The nanobody covered a patch formed by two helices and their adjoining loops on a redoxin domain-containing protein from Pirellulaceae. This surface mixed acidic and basic side chains with a few hydrophobic ones and stretches of exposed backbone. All structures and outcomes described here came from computation, and none was measured in the lab.

The target sequence: MSRPLCTALQLIVLLCHAPNVGAIDPVGTLDSTNLSPISVIDADGDVINVQTINVPTLLARKPITIIFVKHDCPVANSYMPTLNRLFERVDRSQMNFAFVYPSQSISVADVESHCRQYQIKVPVYIDTDLQLARTLDATVTPEAVVLDSTGAVRYRGRIDDRIVGYGKRRPSATRDDLAEAITDVLSNHPVRVPETKAIGCIIPR

The starting nanobody, numbered sequentially rather than by an antibody scheme: QVQLQESGGGLVQPGGSLRLSCAASGTTVSRNAMGWYRQAPGKERELVASIYSSGSTKYAESVEGRFTISRDNVKNTLYLQMNSLKPEDTAMYYCRDILSGSWGQGTQVTVSS

Backbone model:
Amino acid sequence: MSRPLCTALQLIVLLCHAPNVGAIDPVGTLDSTNLSPISVIDADGDVINVQTINVPTLLARKPITIIFVKHDCPVANSYMPTLNRLFERVDRSQMNFAFVYPSQSISVADVESHCRQYQIKVPVYIDTDLQLARTLDATVTPEAVVLDSTGAVRYRGRIDDRIVGYGKRRPSATRDDLAEAITDVLSNHPVRVPETKAIGCIIPR
Amino acid sequence: QVQLQESGGGLVQPGGSLRLSCAASGTTVSRNAMGWYRQAPGKERELVASIYSSGSTKYAESVEGRFTISRDNVKNTLYLQMNSLKPEDTAMYYCRDILSGSWGQGTQVTVSS
Repeated sequence: MSRPLCTALQLIVLLCHAPNVGAIDPVGTLDSTNLSPISVIDADGDVINVQTINVPTLLARKPITIIFVKHDCPVANSYMPTLNRLFERVDRSQMNFAFVYPSQSISVADVESHCRQYQIKVPVYIDTDLQLARTLDATVTPEAVVLDSTGAVRYRGRIDDRIVGYGKRRPSATRDDLAEAITDVLSNHPVRVPETKAIGCIIPR
Repeated sequence: QVQLQESGGGLVQPGGSLRLSCAASGTTVSRNAMGWYRQAPGKERELVASIYSSGSTKYAESVEGRFTISRDNVKNTLYLQMNSLKPEDTAMYYCRDILSGSWGQGTQVTVSS
């Protein structure tokens, strides 16, 4: 059983000294994070190749929403319909999306099976050494991080407020935190609520 | 396909009012983040007002207190009520579905004596 080789990630997220701008220091100081490539087969049988990518390549000079997920996390899985609908509503020429699996032990086969089951059609990556999760301060799945075109973190937190606590959920969300954060980024405005507490499955350290 | 059609622009005197409308199809204005932008000659397009799916609103500092964004869910139409208009409000005004990135063709507002 082989694991992809990953470069040890140095913490390069600088402390933010400007608390009112709704951003953390640009991720552009991240220079050595590598994501493990996987091949994904979509619902039509086509192979979607995922190459080894460092963080600057992932940004591609436009905003990106990164969502940390795990194949065996019931909370993350319950959000897949919501996330798929959001992906369909957002113009991909304005913003990239990626799922990141923060796991030392998940196999490519597990990821492929998960993507088929939930009809995931955006790039997926395995964060084998948890370097990206640490750098973006992601602690649970599902947790979303929105970065603008400069690499600054504009939002970190939950998808919405439908999951109130463990074993507790609303019939429908009353706050669409991720969608509102994306709206603010695409409008060139500070994110109104730049941080929320995500509830989900703990990312092992 | 999102389609957006603005109307209600025109010539108005300083201090006057206009109400812009944006008829939408292919999107539901009550469920999507919508915005009004404007572009004056030689300037970049700027956000004037936006409304989130929740109904919360946000305004550019230059129009706050004078402009009001609203929507009619039955007519699937976005509105911009513009009061106390000033010559610097002269611009082409555009409706936008913010997440899809779709724009209308625009409606001209001219504020002059």

In the starting model, the nanobody's CDR2 lay against the target helix bearing E180, T183 and D184, while CDR3 ran along the target's R89 to Q94 segment. CDR1 touched the target's R89 and T183, and framework residue L47 rested on the target's H189. Each mutant was made from the best design so far and compared with it, and all swaps were in the nanobody.

The first mutant was Y52R+S100G. Y52, in CDR2, had packed against the target's E180, T183 and D184 and hydrogen-bonded to D184, while S100, in CDR3, had made a backbone-to-backbone hydrogen bond with the target's R89. The pair was predicted to destabilize the complex, and no reliable binding mode emerged. Arginine might seem a natural partner for two carboxylates, but it may have been a poor substitute for a flat ring lying on a helix. Glycine could also have loosened CDR3.

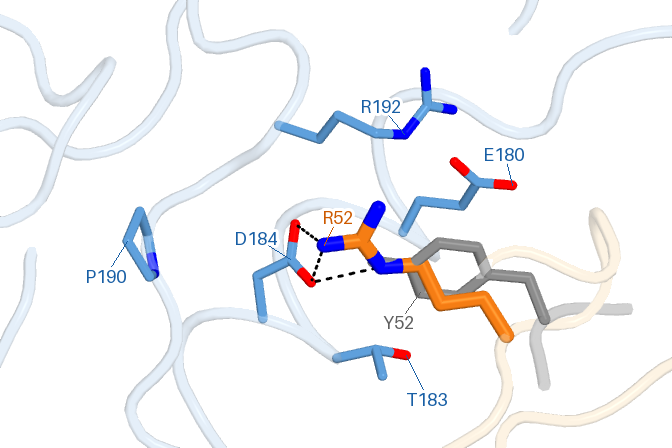
Y52R beside target residues E180, T183 and D184, with the old side chain in gray, the new one in orange and the target's residues in blue. Throughout, dashed lines are the polar contacts of just the one model drawn; the text follows the consensus of the predictions, so the two can differ.

R96F+S100I altered two CDR3 positions. R96 had hydrogen-bonded to the target's Q94 and to the backbone of its L186, and S100 had its backbone bond to the target's R89. The modelled interface deteriorated sharply, to the point that the nanobody could not be placed with confidence. Phenylalanine has no side-chain donors to replace those of arginine, which was a plausible cause, although the isoleucine may have contributed.

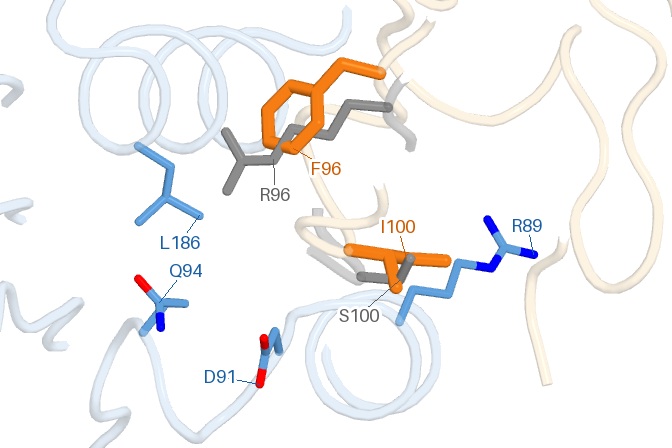
R96F and S100I with target residues R89, D91, Q94 and L186.

In CDR1, R31K+N32P replaced an arginine that only grazed the target's R89 and an asparagine that hydrogen-bonded to it. This was predicted to be severely damaging, and the model settled on no convincing arrangement. Proline removes the asparagine's amide and restricts the backbone, so it looked the more disruptive swap, but the two were not separated.

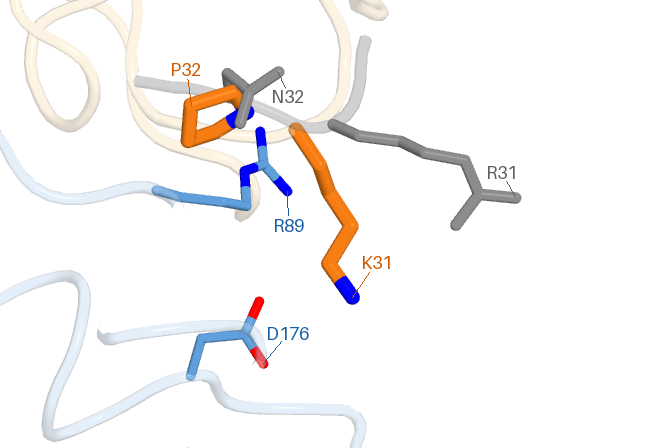
R31K and N32P near the target's R89 and D176.

Y52W+K58R enlarged two CDR2 side chains. Y52 had its packing on the target helix and its bond to D184, while K58 had lain against the target's H189 and bonded to the backbone of P190. The mutant was inferior by the score and had no dependable pose. Tryptophan keeps an aromatic face but is wider and lacks the tyrosine hydroxyl, which may have spoiled the fit. The pair said little about R58 itself.

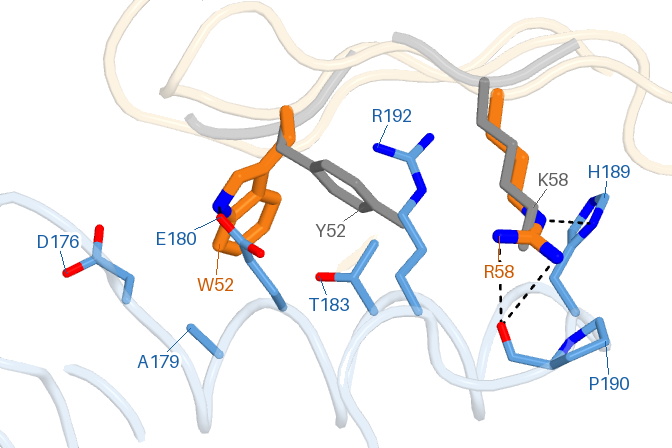
Y52W and K58R with target residues including E180, T183, H189, P190 and R192.

Next came S53V+G101R. S53, in CDR2, had hydrogen-bonded to the target's D176, and G101, in CDR3, had been just within reach of the target's Q94. Predicted binding diminished greatly, leaving the position of the nanobody uncertain. Valine cannot donate a side-chain hydrogen bond to aspartate, and a long arginine may have been hard to accommodate where there had been no side chain.

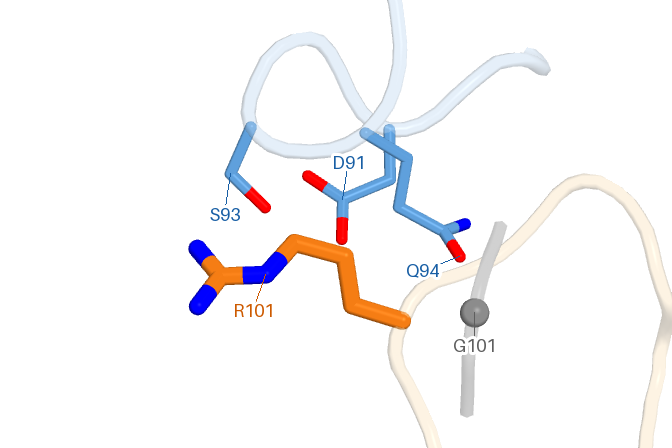
G101R near the target's D91, S93 and Q94, with the mutant laid onto the earlier design's pose.

S100Y was a single swap at the serine whose backbone bonded to the target's R89. It was predicted to be damaging, and no trustworthy complex resulted. Since the original contact used only main-chain atoms, the rigid, bulky ring probably interfered with the way the loop lay against the target.

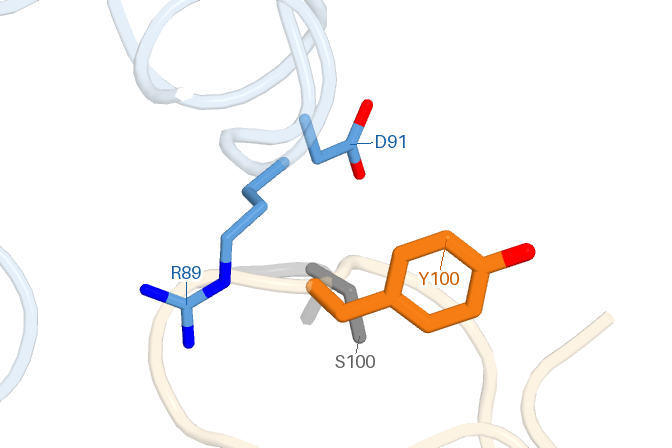
S100Y beside the target's R89 and D91.

K58R+S100L revisited the lysine that touched the target's H189 and P190 and the serine that paired with the backbone of its R89. The modelled interface improved greatly, and this became the best design so far. R58 kept the lysine's contacts and added a salt bridge to the target's D184, a hydrogen bond to H189 and packing against R192. L100 lost the backbone bond and only brushed the target's R89, D91 and Q94, while the nanobody's I98 gained packing on the target's L186. The guanidinium group, able to engage several partners at once, offered the likeliest explanation, though neither swap was tested alone. The result also cast suspicion on tryptophan in the earlier Y52W+K58R.

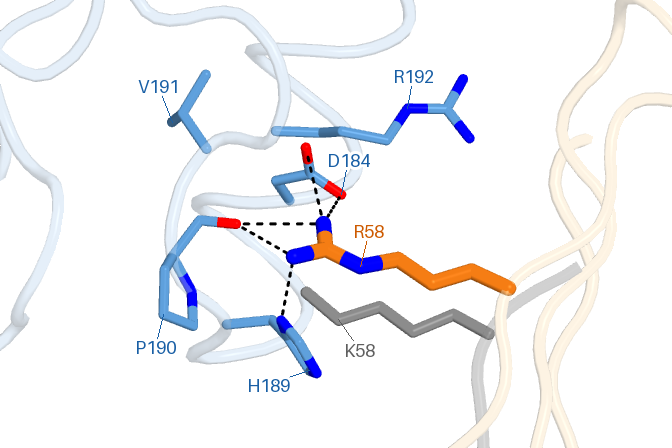
K58R with the target's D184, H189, P190, V191 and R192.

On that new background, S56A+G101M changed two marginal residues: S56 in CDR2 had skimmed the target's R192, and G101 its Q94. The pair was predicted to destabilize the complex severely. A56 packed on the target's R192, M101 packed on its D91, and the nanobody's S53 regained a bond to the target's D176. However, the nanobody lost the contacts of L47 with H189, the packing of Y52 on D184 and the bond from R96 to Q94. Making room at the edges may have pulled the nanobody away from more valuable contacts.

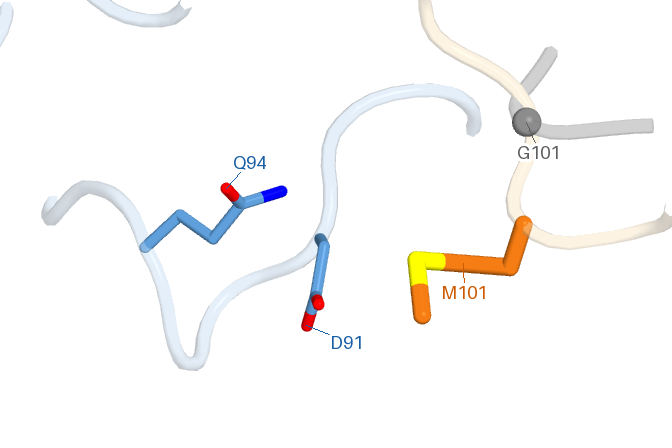
G101M near the target's D91 and Q94, with the old binder laid onto the new pose.

R58D+I98R changed the charge at two sites. R58 had held its network around the target's D184 and H189, and I98, in CDR3, had packed on the target's T183 and L186 with its backbone bonded to Q94. By the score this mutant was far inferior, and it yielded no credible pose. Aspartate would put a negative charge near the target's D184, and arginine a positive one on a largely nonpolar spot. Either could have been enough.

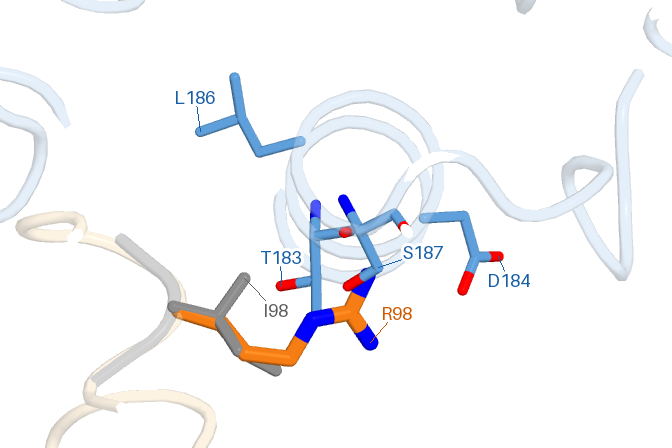
I98R against the target's T183, D184, L186 and S187, with the mutant laid onto the earlier design's pose.

L99F altered a CDR3 leucine that had packed on the target's R89, V90 and T183, with backbone hydrogen bonds to D91 and Q94. The swap was predicted to be advantageous and was carried forward. F99 preserved both backbone bonds and the packing on R89 and V90, and exchanged the contact with T183 for one with the target's L86. The larger, flat side chain probably filled the space between the two helices better without disturbing the main chain.

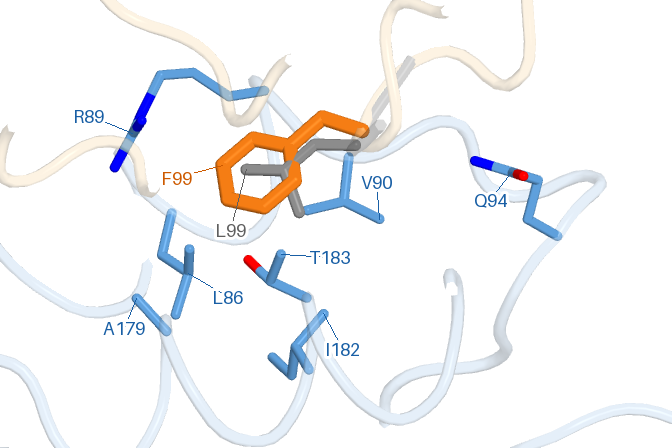
L99F among target residues including L86, R89, V90, I182 and T183.

R31K+Y52W recombined two swaps seen before. By this stage the backbone of R31 bonded to the target's R89, and Y52 touched the target's R192 as well as E180, T183 and D184, still with its hydrogen bond. The pair was predicted to diminish binding drastically, and the model could not seat the nanobody reliably. Lysine could in principle keep a backbone bond, so tryptophan was again the stronger suspect, although both swaps had appeared only in paired mutants that lost ground.

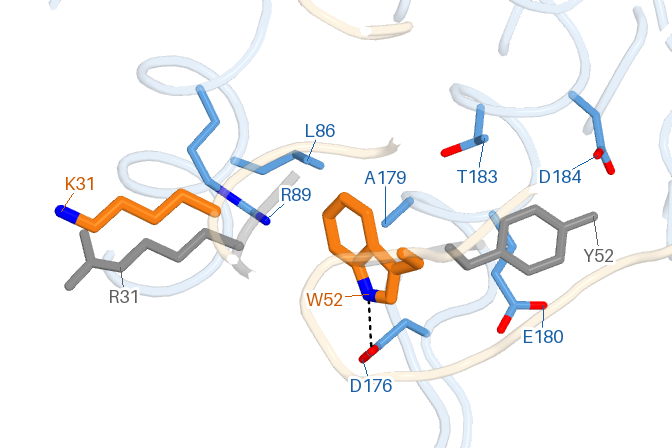
R31K and Y52W with target residues including R89, E180, T183 and D184.

L100G+G101S moved the glycine one place along CDR3. L100 had lightly touched the target's R89, D91 and Q94, and G101 only Q94. The change was predicted to be tolerated, with essentially no gain or loss, and was not kept. The pose shifted, with the backbone of G100 bonding to the target's Q94 and S101 packing on its D91. The nanobody's Y52 gained the target's D176 and A179, but R31 lost its bond to R89 and approached the like-charged R85, while A33 and L47 lost their packing on T183 and H189. Gains and losses apparently cancelled, suggesting that leucine at 100 was not indispensable.

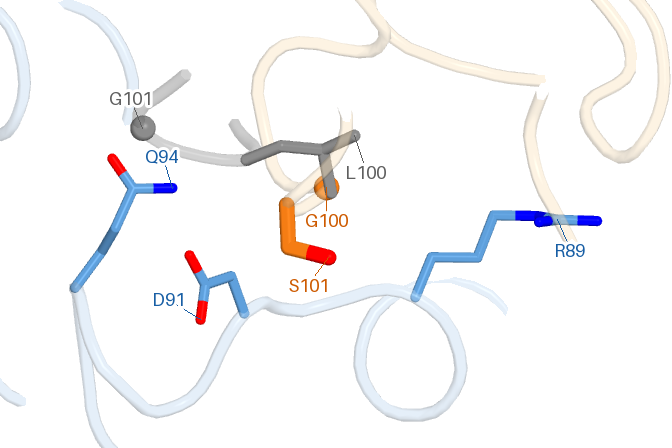
L100G and G101S beside the target's R89, D91 and Q94.

In S56G+F99Y, the serine had made only glancing contact with the target's E180 and R192, whereas the phenylalanine had packed on its L86, R89 and V90. This pair was predicted to stabilize the complex and became the best design so far. G56 made no persistent contact. Y99 retained the packing on R89 and V90 and the backbone bonds to D91 and Q94, but no longer packed on L86. The nanobody's L47 gained the target's S187, R31 lost its backbone bond to R89, and R58 lay close to the like-charged R192 of the target. These contacts did not clearly explain the gain, and neither swap could be credited alone.

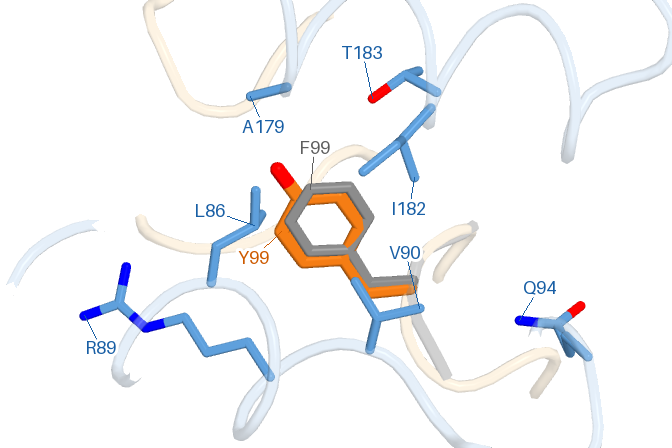
F99Y among target residues including L86, R89, V90, Q94 and T183.

I98R was then made by itself. The isoleucine had been packing on the target's T183, L186 and S187, with its backbone bonded to Q94. The modelled interface deteriorated severely, and no well-defined pose remained. Here the arginine alone was responsible, probably because a long, charged side chain could not fit a snug site suited to a compact hydrophobe. It might therefore have been sufficient to undermine R58D+I98R as well.

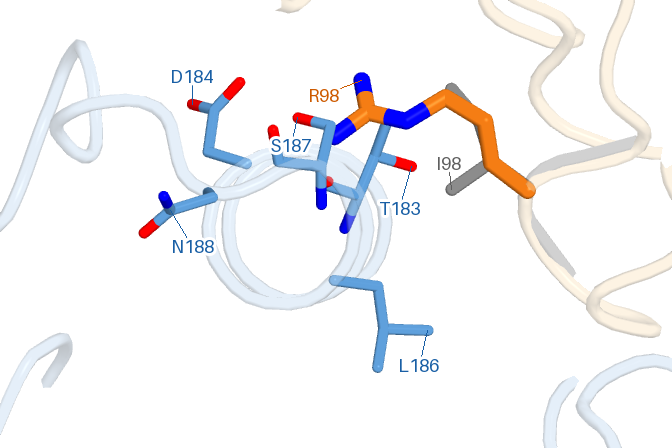
I98R near the target's T183, L186, S187 and N188, with the mutant laid onto the earlier design's pose.

L100G+G101T again replaced the leucine that brushed the target's R89, D91 and Q94 and the glycine at the edge of Q94. The mutant was predicted to be highly damaging. G100 scarcely reached the target's Q94, T101 packed on its D91, and Y99 gained a hydrogen bond to its T183, but R96 lost the bond to the backbone of the target's L186. Branched threonine may have crowded the loop where serine had been accommodated, though the background had also changed since that comparison. As with methionine, a contact from 101 to D91 coincided with the loss of an R96 bond.

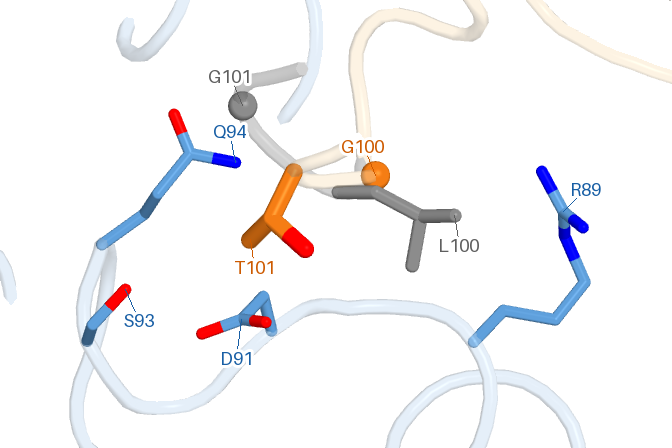
L100G and G101T with the target's R89, D91, S93 and Q94.

S54P+I98L changed a CDR2 serine that by then only skirted the target's D176 and E180, together with the isoleucine seated on its T183, L186 and S187. The combination was predicted to diminish binding and was set aside. P54 had no lasting contact, and L98 kept only the packing on S187. The nanobody's Y52 lost its hold on the target's D184 and R58 its hydrogen bond to H189. New links from the nanobody's R31, Y37 and R58 to the target's R89, S187 and E180, respectively, evidently did not compensate. Leucine's different branching may have fitted less well, or proline may have displaced CDR2.

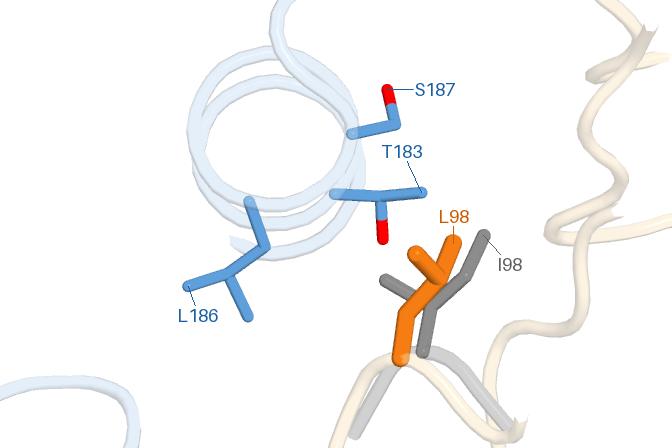
I98L against the target's T183, L186 and S187.

The best design overall was thus the one reached with S56G+F99Y, which differed from the start by S56G+K58R+L99Y+S100L. It was far superior to the starting nanobody by the score, and its interface was predicted with confidence.

Its sequence: QVQLQESGGGLVQPGGSLRLSCAASGTTVSRNAMGWYRQAPGKERELVASIYSSGGTRYAESVEGRFTISRDNVKNTLYLQMNSLKPEDTAMYYCRDIYLGSWGQGTQVTVSS

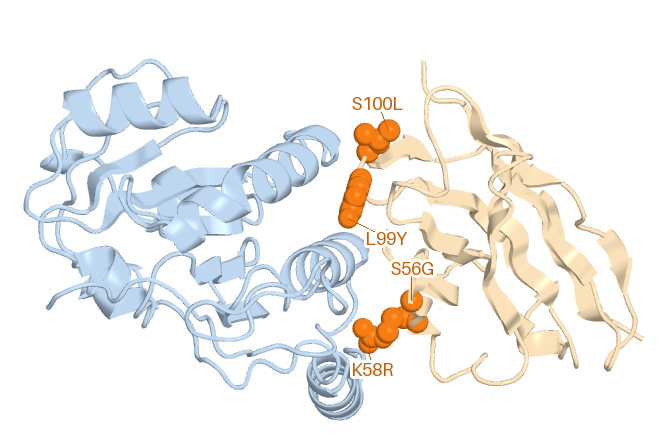
The whole final complex, with the target in pale blue, the nanobody in pale orange and the side chains that differ from the start as orange spheres.

Taken together, the predictions favored a nanobody that held this surface through both CDR2 and CDR3. In CDR2 they favored tyrosine at 52, lying across the target's E180, T183 and D184, and arginine at 58, linking the target's D184 to H189 and the backbone of P190. In CDR3 they favored arginine at 96 to bond to the target's Q94 and L186 backbone, isoleucine at 98 to cover its T183, L186 and S187, and an aromatic ring at 99 against its R89 and V90, with the main chain bonded to D91 and Q94. The nanobody's A33 and L47 added packing on the target's T183, S187 and H189, while the peripheral positions 56 and 101 were best left small.

The clearest things to avoid, each tested alone, were arginine at 98 and tyrosine at 100. Paired swaps argued less directly against replacing Y52 or R96, an acid at 58, proline at 32 or 54, and anything larger than serine at 101. New contacts around the rim were not predicted to pay when they came at the cost of the central bonds and packing.